The target was a GH25 family lysozyme from Clostridium.

Target sequence: MRGIDISMHNGNINFDSVKNAGYDVVIIKATEGVQYVDPFLGQHYNGAKAAGLNIGFYHFMSEKTDPSQQAVDFWNSIKDKQFNVMPCLDIETNSWGRSSNQITDRCLEFLNKFKALSGLSCM

Starting binder, a nanobody numbered sequentially along its chain: DVQLQESGGGSVQAGGSLTLSCTASGLIVSRTVMGWYRQAPGKERELIATIVPNGSIAYKDSVQGRFIITRDNTGDNTKSTVTLQMNRLKPEDTAVYYCNTYDRREEEQTWGQGTRVTVSS

Predicted starting complex, target first:
């Protein structure tokens, strides 16, 4: 099963072309930090759904804001959408110089809160 | 810090047009998303139109084809003006309109003061 991650960085996407290139799954950015929904979430979801692709969502972890609030905002953005791929937490930066334990604790806080809200695991 | 100056807005009859403008300074143009949100009385704030640094544009379905967002950047990568041309306005478009910038690197949103648009039937 081949997948791609997409977000506002990709702009408008021809999802029939994605499917024809041999991708089965799209992982769509929903949110980052608190109070920010990816401005292309709606278009990407509708396009991927219309093309019949398997759909997942990801959240980009902010170093600045509360992990539990980030989980709330992530779940709220996807709870009314249809998806069949496990939701993902994306952690790409450490500009604040946190230790491995501090990063792990923030991830666990996010993951535990997401599970409590949704009943779903997040990877 | 990003500074925003909004202009435009006002009252118009249904079917009319208005143009909103937002000039942002103190930003990094090449990594800053700009857009317009609106909030009607008693409603949640909603994204109307966005333009990302690579030129890609997204519109809310209900304004697609009626609203046009454009962005004019300065050559020094620190200032940008975003314009929202609103055509064929409907009473449902009545709201306070907010310019928004988002710098992903700094994880900072900046909001304009809000510009009231009233569309009478």
């Amino acid at each position: 099963m081949r997948g791609i991650d997409i977000s506002m960085h990709n702009g408008n996407i021809n999802f029939d072309s994605v499917k024809n290139a041999g991708y089965d799954v799209v992982i769509i950015k929903a949110t980052e930090g608190v109070q920010y929904v990816d401005p292309f979430l709606g278009q990407h979801y509708n396009g991927a759904k219309a093309a019949g692709l398997n759909i997942g969502f990801y959240h980009f972890m902010s170093e600045k804001t509360d992990p539990s609030q980030q989980a709330v905002d992530f779940w709220n953005s996807i709870k009314d959408k249809q998806f069949n791929v496990m939701p993902c937490l994306d952690i790409e930066t450490n500009s604040w110089g946190r230790s491995s334990n501090q990063i792990t604790d923030r991830c666990l806080e996010f993951l535990n809160k997401f599970k409590a809200l949704s009943g779903l695991s997040c990877m | 810090d990003v500074q925003l100056q909004e202009s435009g807005g006002g009252s118009v009859q249904a079917g009319g047009s208005l143009t909103l403008s937002c000039t942002a300074s103190g930003l990094i143009v090449s990594r800053t998303v700009m857009g317009w949100y609106r909030q009607a009385p008693g409603k949640e704030r909603e994204l109307i139109a966005t333009i990302v640094p690579n030129g890609s544009i997204a519109y809310k379905d209900s304004v697609q084809g009626r609203f046009i967002i454009t962005r004019d950047n300065t050559g020094d990568n620190t200032k940008s003006t975003v314009t929202l041309q609103m055509n064929r306005l409907k009473p449902e478009d009545t709201a306070v309109y907010y310019c928004n910038t988002y710098d992903r690197r700094e994880e900072e949103q900046t909001w304009g003061q809000g510009t009231r648009v009233t569309v009478s039937s």

All structures and binding effects described here were inferred by computation rather than observed.

## Mutant 1: T50V/Y102W

In the starting binder, the first running best, T50 of CDR2 rested on target P39. Y102 of CDR3 hydrogen-bonded to target E32 and packed against E32 and Y36. Predicted affinity for T50V/Y102W declined from the running best.

V50 still met P39, and W102 reached target M8 and H9 but lost the bond to E32. The binder shifted, gaining contacts with target N10 to N12 while losing hydrogen bonds to S62 and K64. The bulkier ring may have displaced CDR3, although neither mutation was tested alone.

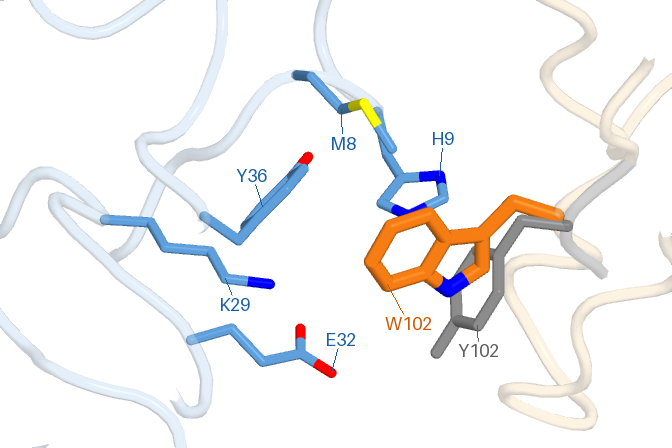
Y102W near target M8, H9, K29, E32 and Y36, with the old binder laid onto the new pose, the old side chain gray, the new one orange and target residues blue. These views use one predicted model apiece and draw its polar contacts as dashes; a bond that most other predictions lack is treated as absent in the text.

## Mutant 2: V52L/S56I

In CDR2, V52 lay against target M8 and S56 against target F40. With V52L/S56I, binding was expected to decrease sharply relative to the running best.

L52 added target H9, I56 stayed on F40, and the backbone of binder Y59 gained a hydrogen bond to target Q43. These contacts did not explain the loss.

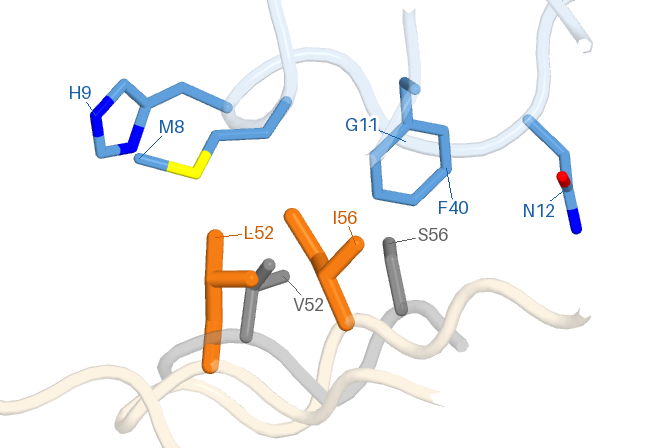
S56I and V52L with target M8, H9, G11, N12 and F40.

## Mutant 3: R104W/E107N

R104 of CDR3 formed a salt bridge with target E32 but lay near the like charge of target K29. Binder E107 hydrogen-bonded to target S62 and packed on S62 and K64. The predicted effect of R104W/E107N was strongly detrimental.

No reliable binding pose emerged. Removing both charges and adding a large ring may have unsettled the loop, but the two mutations could not be judged separately.

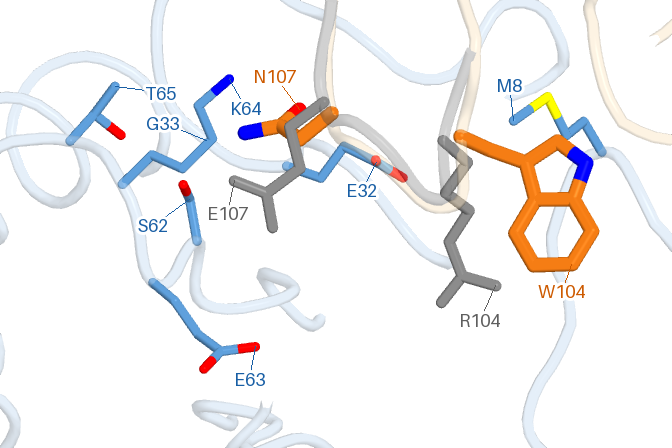
R104W and E107N, laid onto the earlier design's pose, with target M8, E32, G33 and S62 to T65.

## Mutant 4: I57L/A58G

In CDR2, I57 only grazed target N12, F40 and Q43, whereas A58 packed on F40. I57L/A58G was predicted to be affinity-reducing.

L57 remained peripheral, and G58 hardly reached F40. Binder T50 gained contact with that ring as S56 lost it. Glycine removes a methyl group and loosens the backbone, either of which could have weakened the fit.

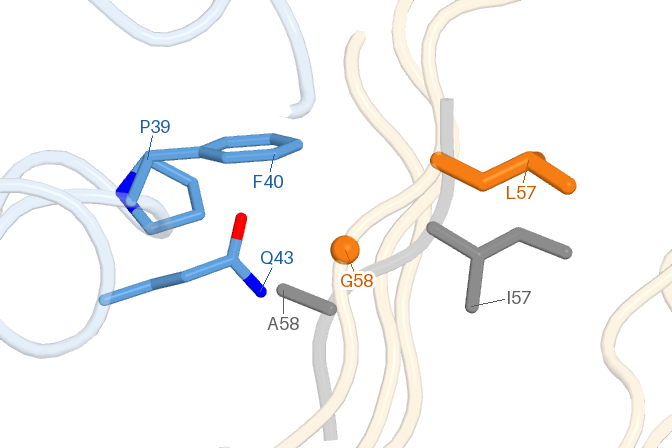
A58G and I57L with target P39, F40 and Q43.

## Mutant 5: V52L/Y59F

Binder V52 contacted target M8, while Y59, also in CDR2, had no lasting target contact. Computed affinity for V52L/Y59F fell far below the running best.

L52 packed on target M8 and F40, and F59 brushed Q43. Nothing in these contacts accounted for so large a decline.

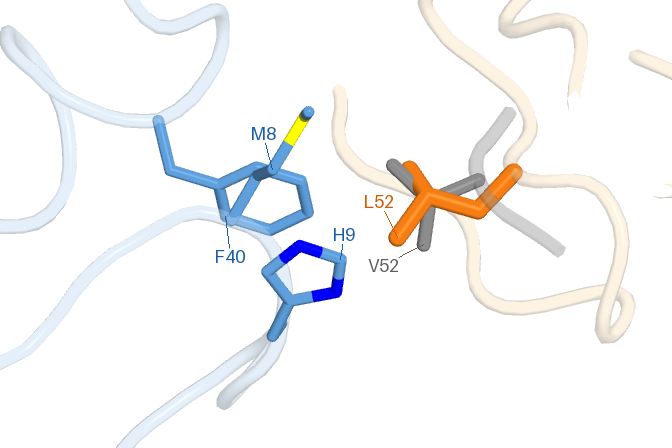
V52L with target M8, H9 and F40.

## Mutant 6: V52L

This mutant changed only V52, which sat against target M8. With V52L alone, binding was expected to decrease relative to the running best.

L52 made only glancing contact with target M8 and H9. Leucine is longer than valine and branches farther from the backbone, so the site probably suited valine's compact shape. V52L may therefore have contributed to the losses in mutants 2 and 5.

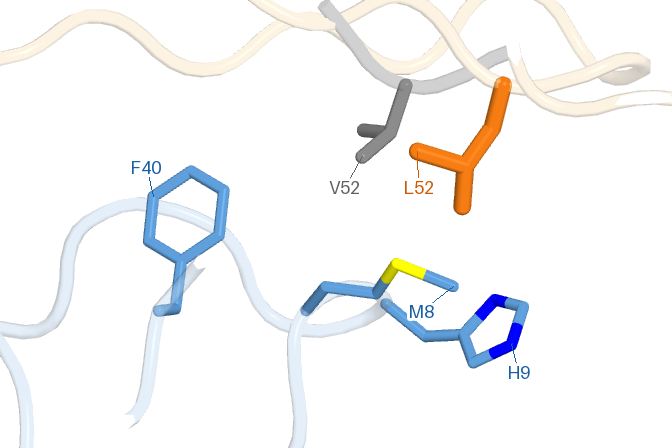
V52L on its own, with target M8, H9 and F40.

## Mutant 7: Y102V/E107Q

Binder Y102 hydrogen-bonded to target E32 and packed on Y36, while binder E107 hydrogen-bonded to target S62. The modelled effect of Y102V/E107Q on binding was severely detrimental.

The complex could not be modelled with confidence. Valine lacks tyrosine's ring and hydroxyl, and glutamine lacks the charge that could complement target K64. Either loss might have undermined CDR3.

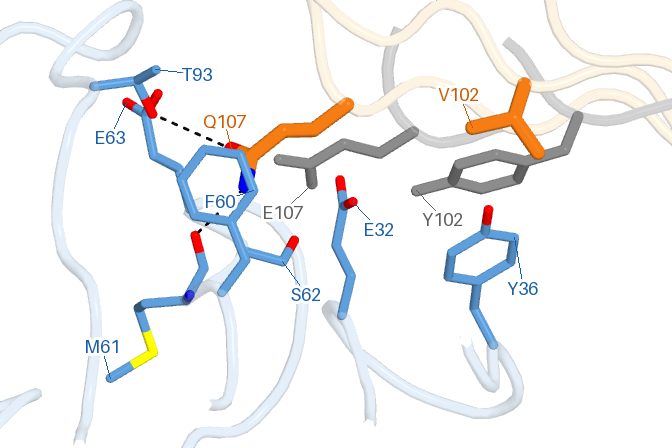
E107Q and Y102V with target E32, Y36, F60 to E63 and T93.

## Mutant 8: S56V/I57V

Binder S56 packed on target F40, and I57 lightly touched target N12, F40 and Q43. S56V/I57V was predicted to be strongly affinity-reducing.

Again, no dependable pose was found. As in mutant 2, a nonpolar, β-branched residue had replaced S56, hinting that this position preferred a polar side chain. Both mutants, however, carried a second mutation.

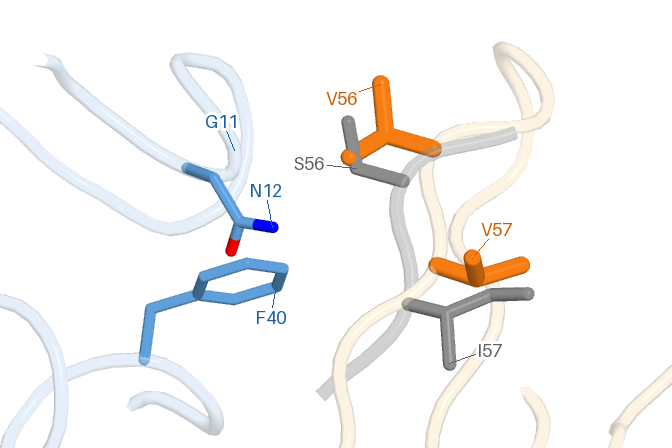
S56V and I57V with target G11, N12 and F40.

## Mutant 9: R104E

This mutation reversed the charge of binder R104, which paired with target E32 but also lay near target K29. Predicted affinity for R104E improved over the running best, and the mutation was carried forward.

E104 hydrogen-bonded to target H9. The salt bridge disappeared, and binder E107 now lay near the like charge of E32. The new bond and relief from repulsion by K29 apparently outweighed these costs, showing why a salt bridge should be judged together with its surroundings.

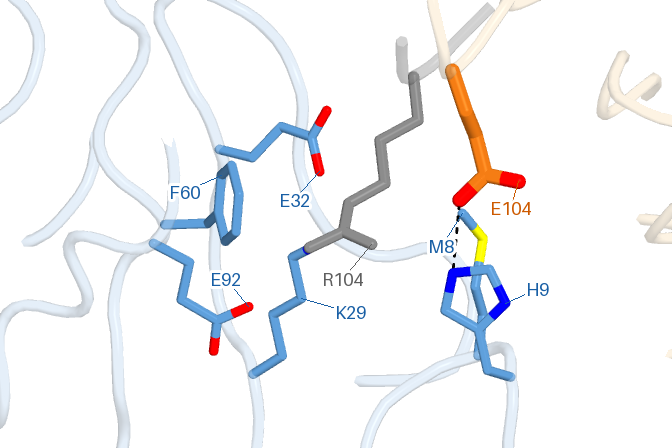
R104E with target M8, H9, K29, E32, F60 and E92.

## Mutant 10: T50I/A58P

Binder T50 and A58 rested on target P39 and F40, respectively. With T50I/A58P, binding was expected to decrease relative to the running best, now the R104E design.

The pose shifted. I50 spanned target M8, P39 and F40, and P58 met G11 and F40. In the framework, L47 reached target F40 and D61 hydrogen-bonded to target Q43. These gains did not explain the decline, though proline may have strained the backbone.

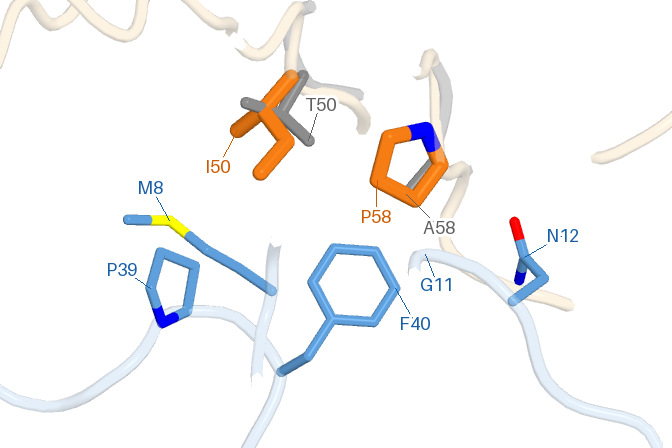
A58P and T50I, with the old binder laid onto the new pose, beside target M8, G11, N12, P39 and F40.

## Mutant 11: A58P

Here the only change was to binder A58, which packed on target F40. The computed effect of A58P was detrimental.

P58 contacted target P39 and F40. Binder Y37 and L47 gained contacts with target V37, and binder V52 with P39. However, Q109 of CDR3 lost its hydrogen bond to the backbone of target Q35 and its packing on Y36. The rigid proline probably altered how the binder sat, and it could by itself have accounted for the decline in mutant 10.

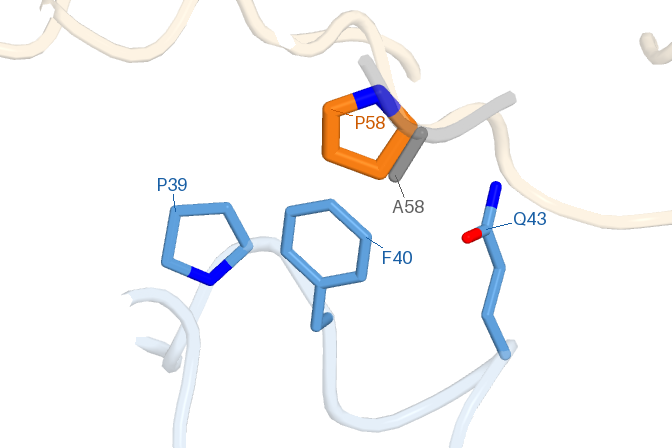
A58P with target P39, F40 and Q43.

## Mutant 12: E104K

Binder E104, hydrogen-bonded to target H9, was replaced with a positively charged residue. E104K was predicted to be strongly affinity-reducing.

K104 formed a salt bridge with target E32 but merely packed on H9 and lay near K29. Thus both arginine and lysine paired with E32, and both fared worse than glutamate. This supported the inference that bonding to H9 and avoiding repulsion by K29 mattered more.

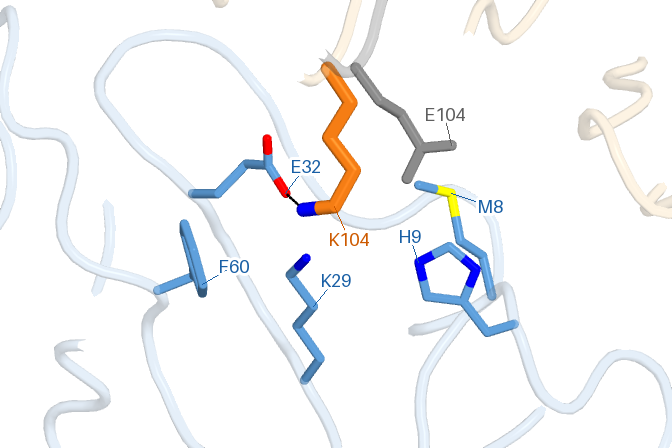
E104K with target M8, H9, K29, E32 and F60.

## Mutant 13: I28T/A58P

I28 of CDR1 had no persistent target contact, and binder A58 lay on target F40. Modelled affinity for I28T/A58P declined from the running best.

T28 stayed clear of the target, while P58 reproduced much of the rearrangement in mutant 11, including the loss of binder Q109's contacts. Binder V52 also left target M8. Proline was the likelier cause, since it had lowered predicted binding alone.

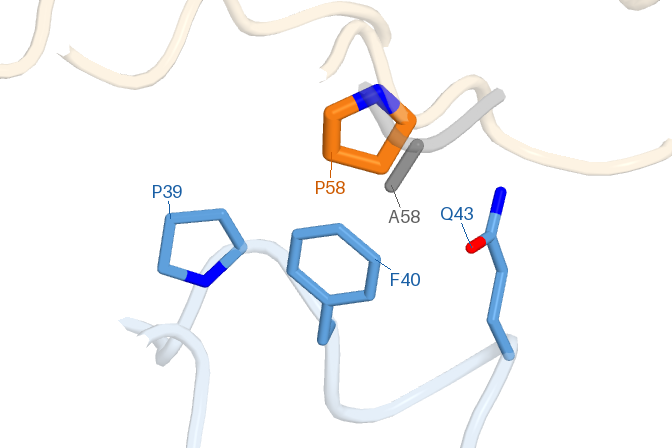
A58P with target P39, F40 and Q43.

## Mutant 14: T50I/S56N

Binder T50 touched target P39, and binder S56 touched target F40. With T50I/S56N, binding was expected to increase relative to the running best, and both mutations were kept.

I50 still packed on P39. N56 hydrogen-bonded to the backbone of target M8 and H9 while packing on G11 and F40. Asparagine's amide can both donate and accept hydrogen bonds, which suits exposed backbone, and isoleucine offers more nonpolar surface than threonine. Either or both could have supplied the gain.

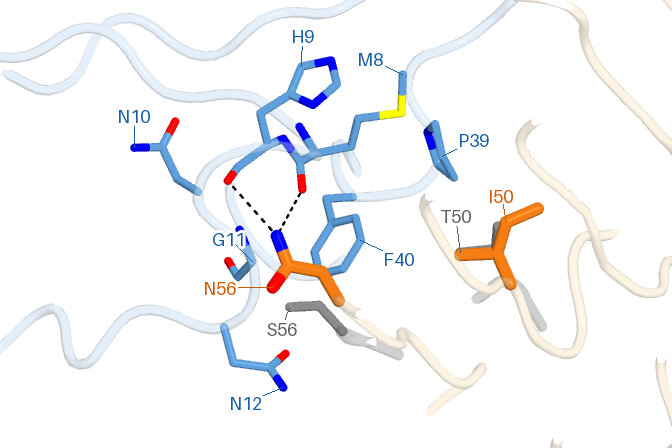
S56N and T50I with target M8 to N12, P39 and F40.

## Mutant 15: I28T/M34L

Neither I28 nor M34, both in CDR1, made a steady contact with the target. The predicted effect of I28T/M34L was favorable, and this mutant became the running best.

T28 and L34 likewise stayed out of the interface, and binder E108 lost its salt bridge with target K64. The contacts did not explain the improvement. Position 34 usually points into a nanobody's core, so an indirect effect on loop shape was possible.

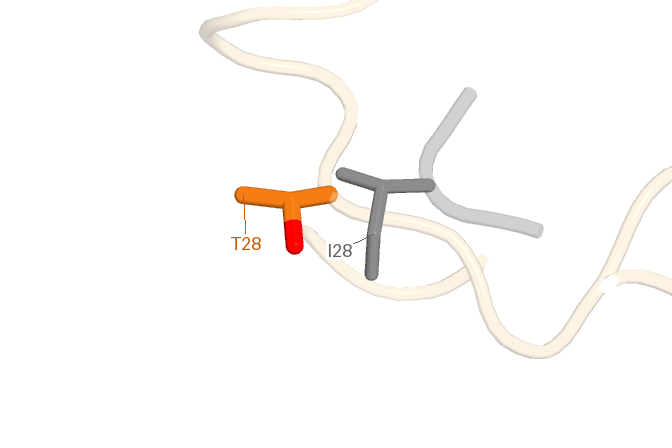
I28T, with no target residue close enough to be drawn.

## Mutant 16: I50T/V52L

In the updated running best, binder I50 packed on target M8 and F40, and V52 on target M8 and H9. I50T/V52L was predicted to be strongly affinity-reducing.

T50 touched only P39, while L52 met M8 and F40. Binder N56 lost its hydrogen bond to target H9, and binder Y59 and D61 lost their backbone bonds to target Q43. Less nonpolar bulk at 50 and an ill-fitting leucine at 52 may together have unseated CDR2.

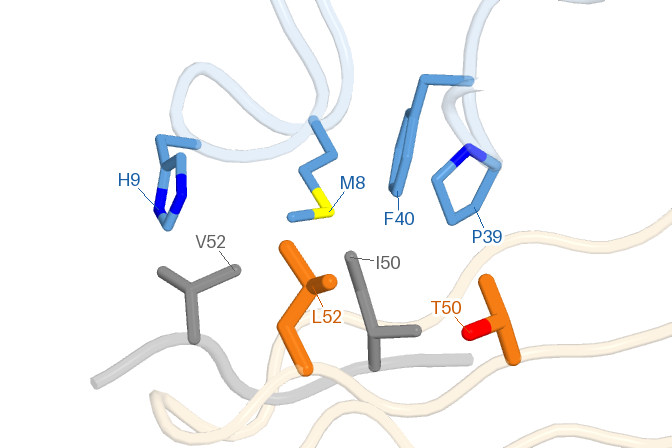
V52L and I50T with target M8, H9, P39 and F40.

## Mutant 17: V52F/Y59P

Binder V52 lay on target M8 and H9, and the backbone of Y59 now hydrogen-bonded to target N12 and Q43. Predicted affinity for V52F/Y59P dropped far below the running best.

F52 retained M8 and H9, but P59 only packed on target F40. Binder V33 left M8, N56 lost its bond to H9, and A58 left G11. Proline has no backbone NH to donate, and phenylalanine may have crowded its neighbors, so both mutations were plausible causes.

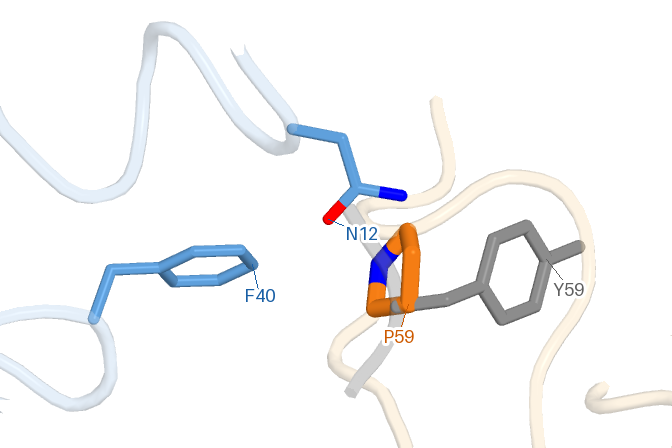
Y59P with target N12 and F40.

## What the predictions favored

The best design was mutant 15, which carried I28T/M34L/T50I/S56N/R104E. Its interface was modelled with confidence, and it was predicted to bind far better than the starting binder.

Final sequence: DVQLQESGGGSVQAGGSLTLSCTASGLTVSRTVLGWYRQAPGKERELIAIIVPNGNIAYKDSVQGRFIITRDNTGDNTKSTVTLQMNRLKPEDTAVYYCNTYDEREEEQTWGQGTRVTVSS

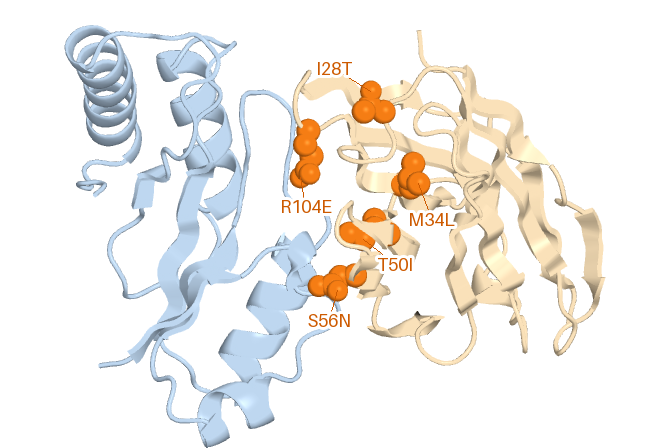
The whole final complex, with the target pale blue, the binder pale orange and side chains that differ from the start as orange spheres.

The predictions favored covering target M8, P39 and F40 with aliphatic side chains, supplied by binder V33, L47, I50, V52 and A58. Size mattered, with valine preferred to leucine at 52 and alanine to proline at 58. Around this patch, the best design used asparagine at 56 to bond to the backbone of target H9, the backbone of Y59 to engage target N12 and Q43, and D61 to hold Q43.

In CDR3, the clearest preference was for glutamate at 104, bonded to target H9, even near the like charge of target E32. The favored design also kept Y102 against target E32 and Y36, Q109 on Y36, E107 bonded to S62, and the backbone of E106 bonded to K64.

The predictions argued against a positive charge at binder position 104, a larger residue at 52 and proline at 58. On weaker evidence from paired mutations, they also disfavored nonpolar residues at 56, glycine at 58, proline at 59, and replacing Y102 or E107.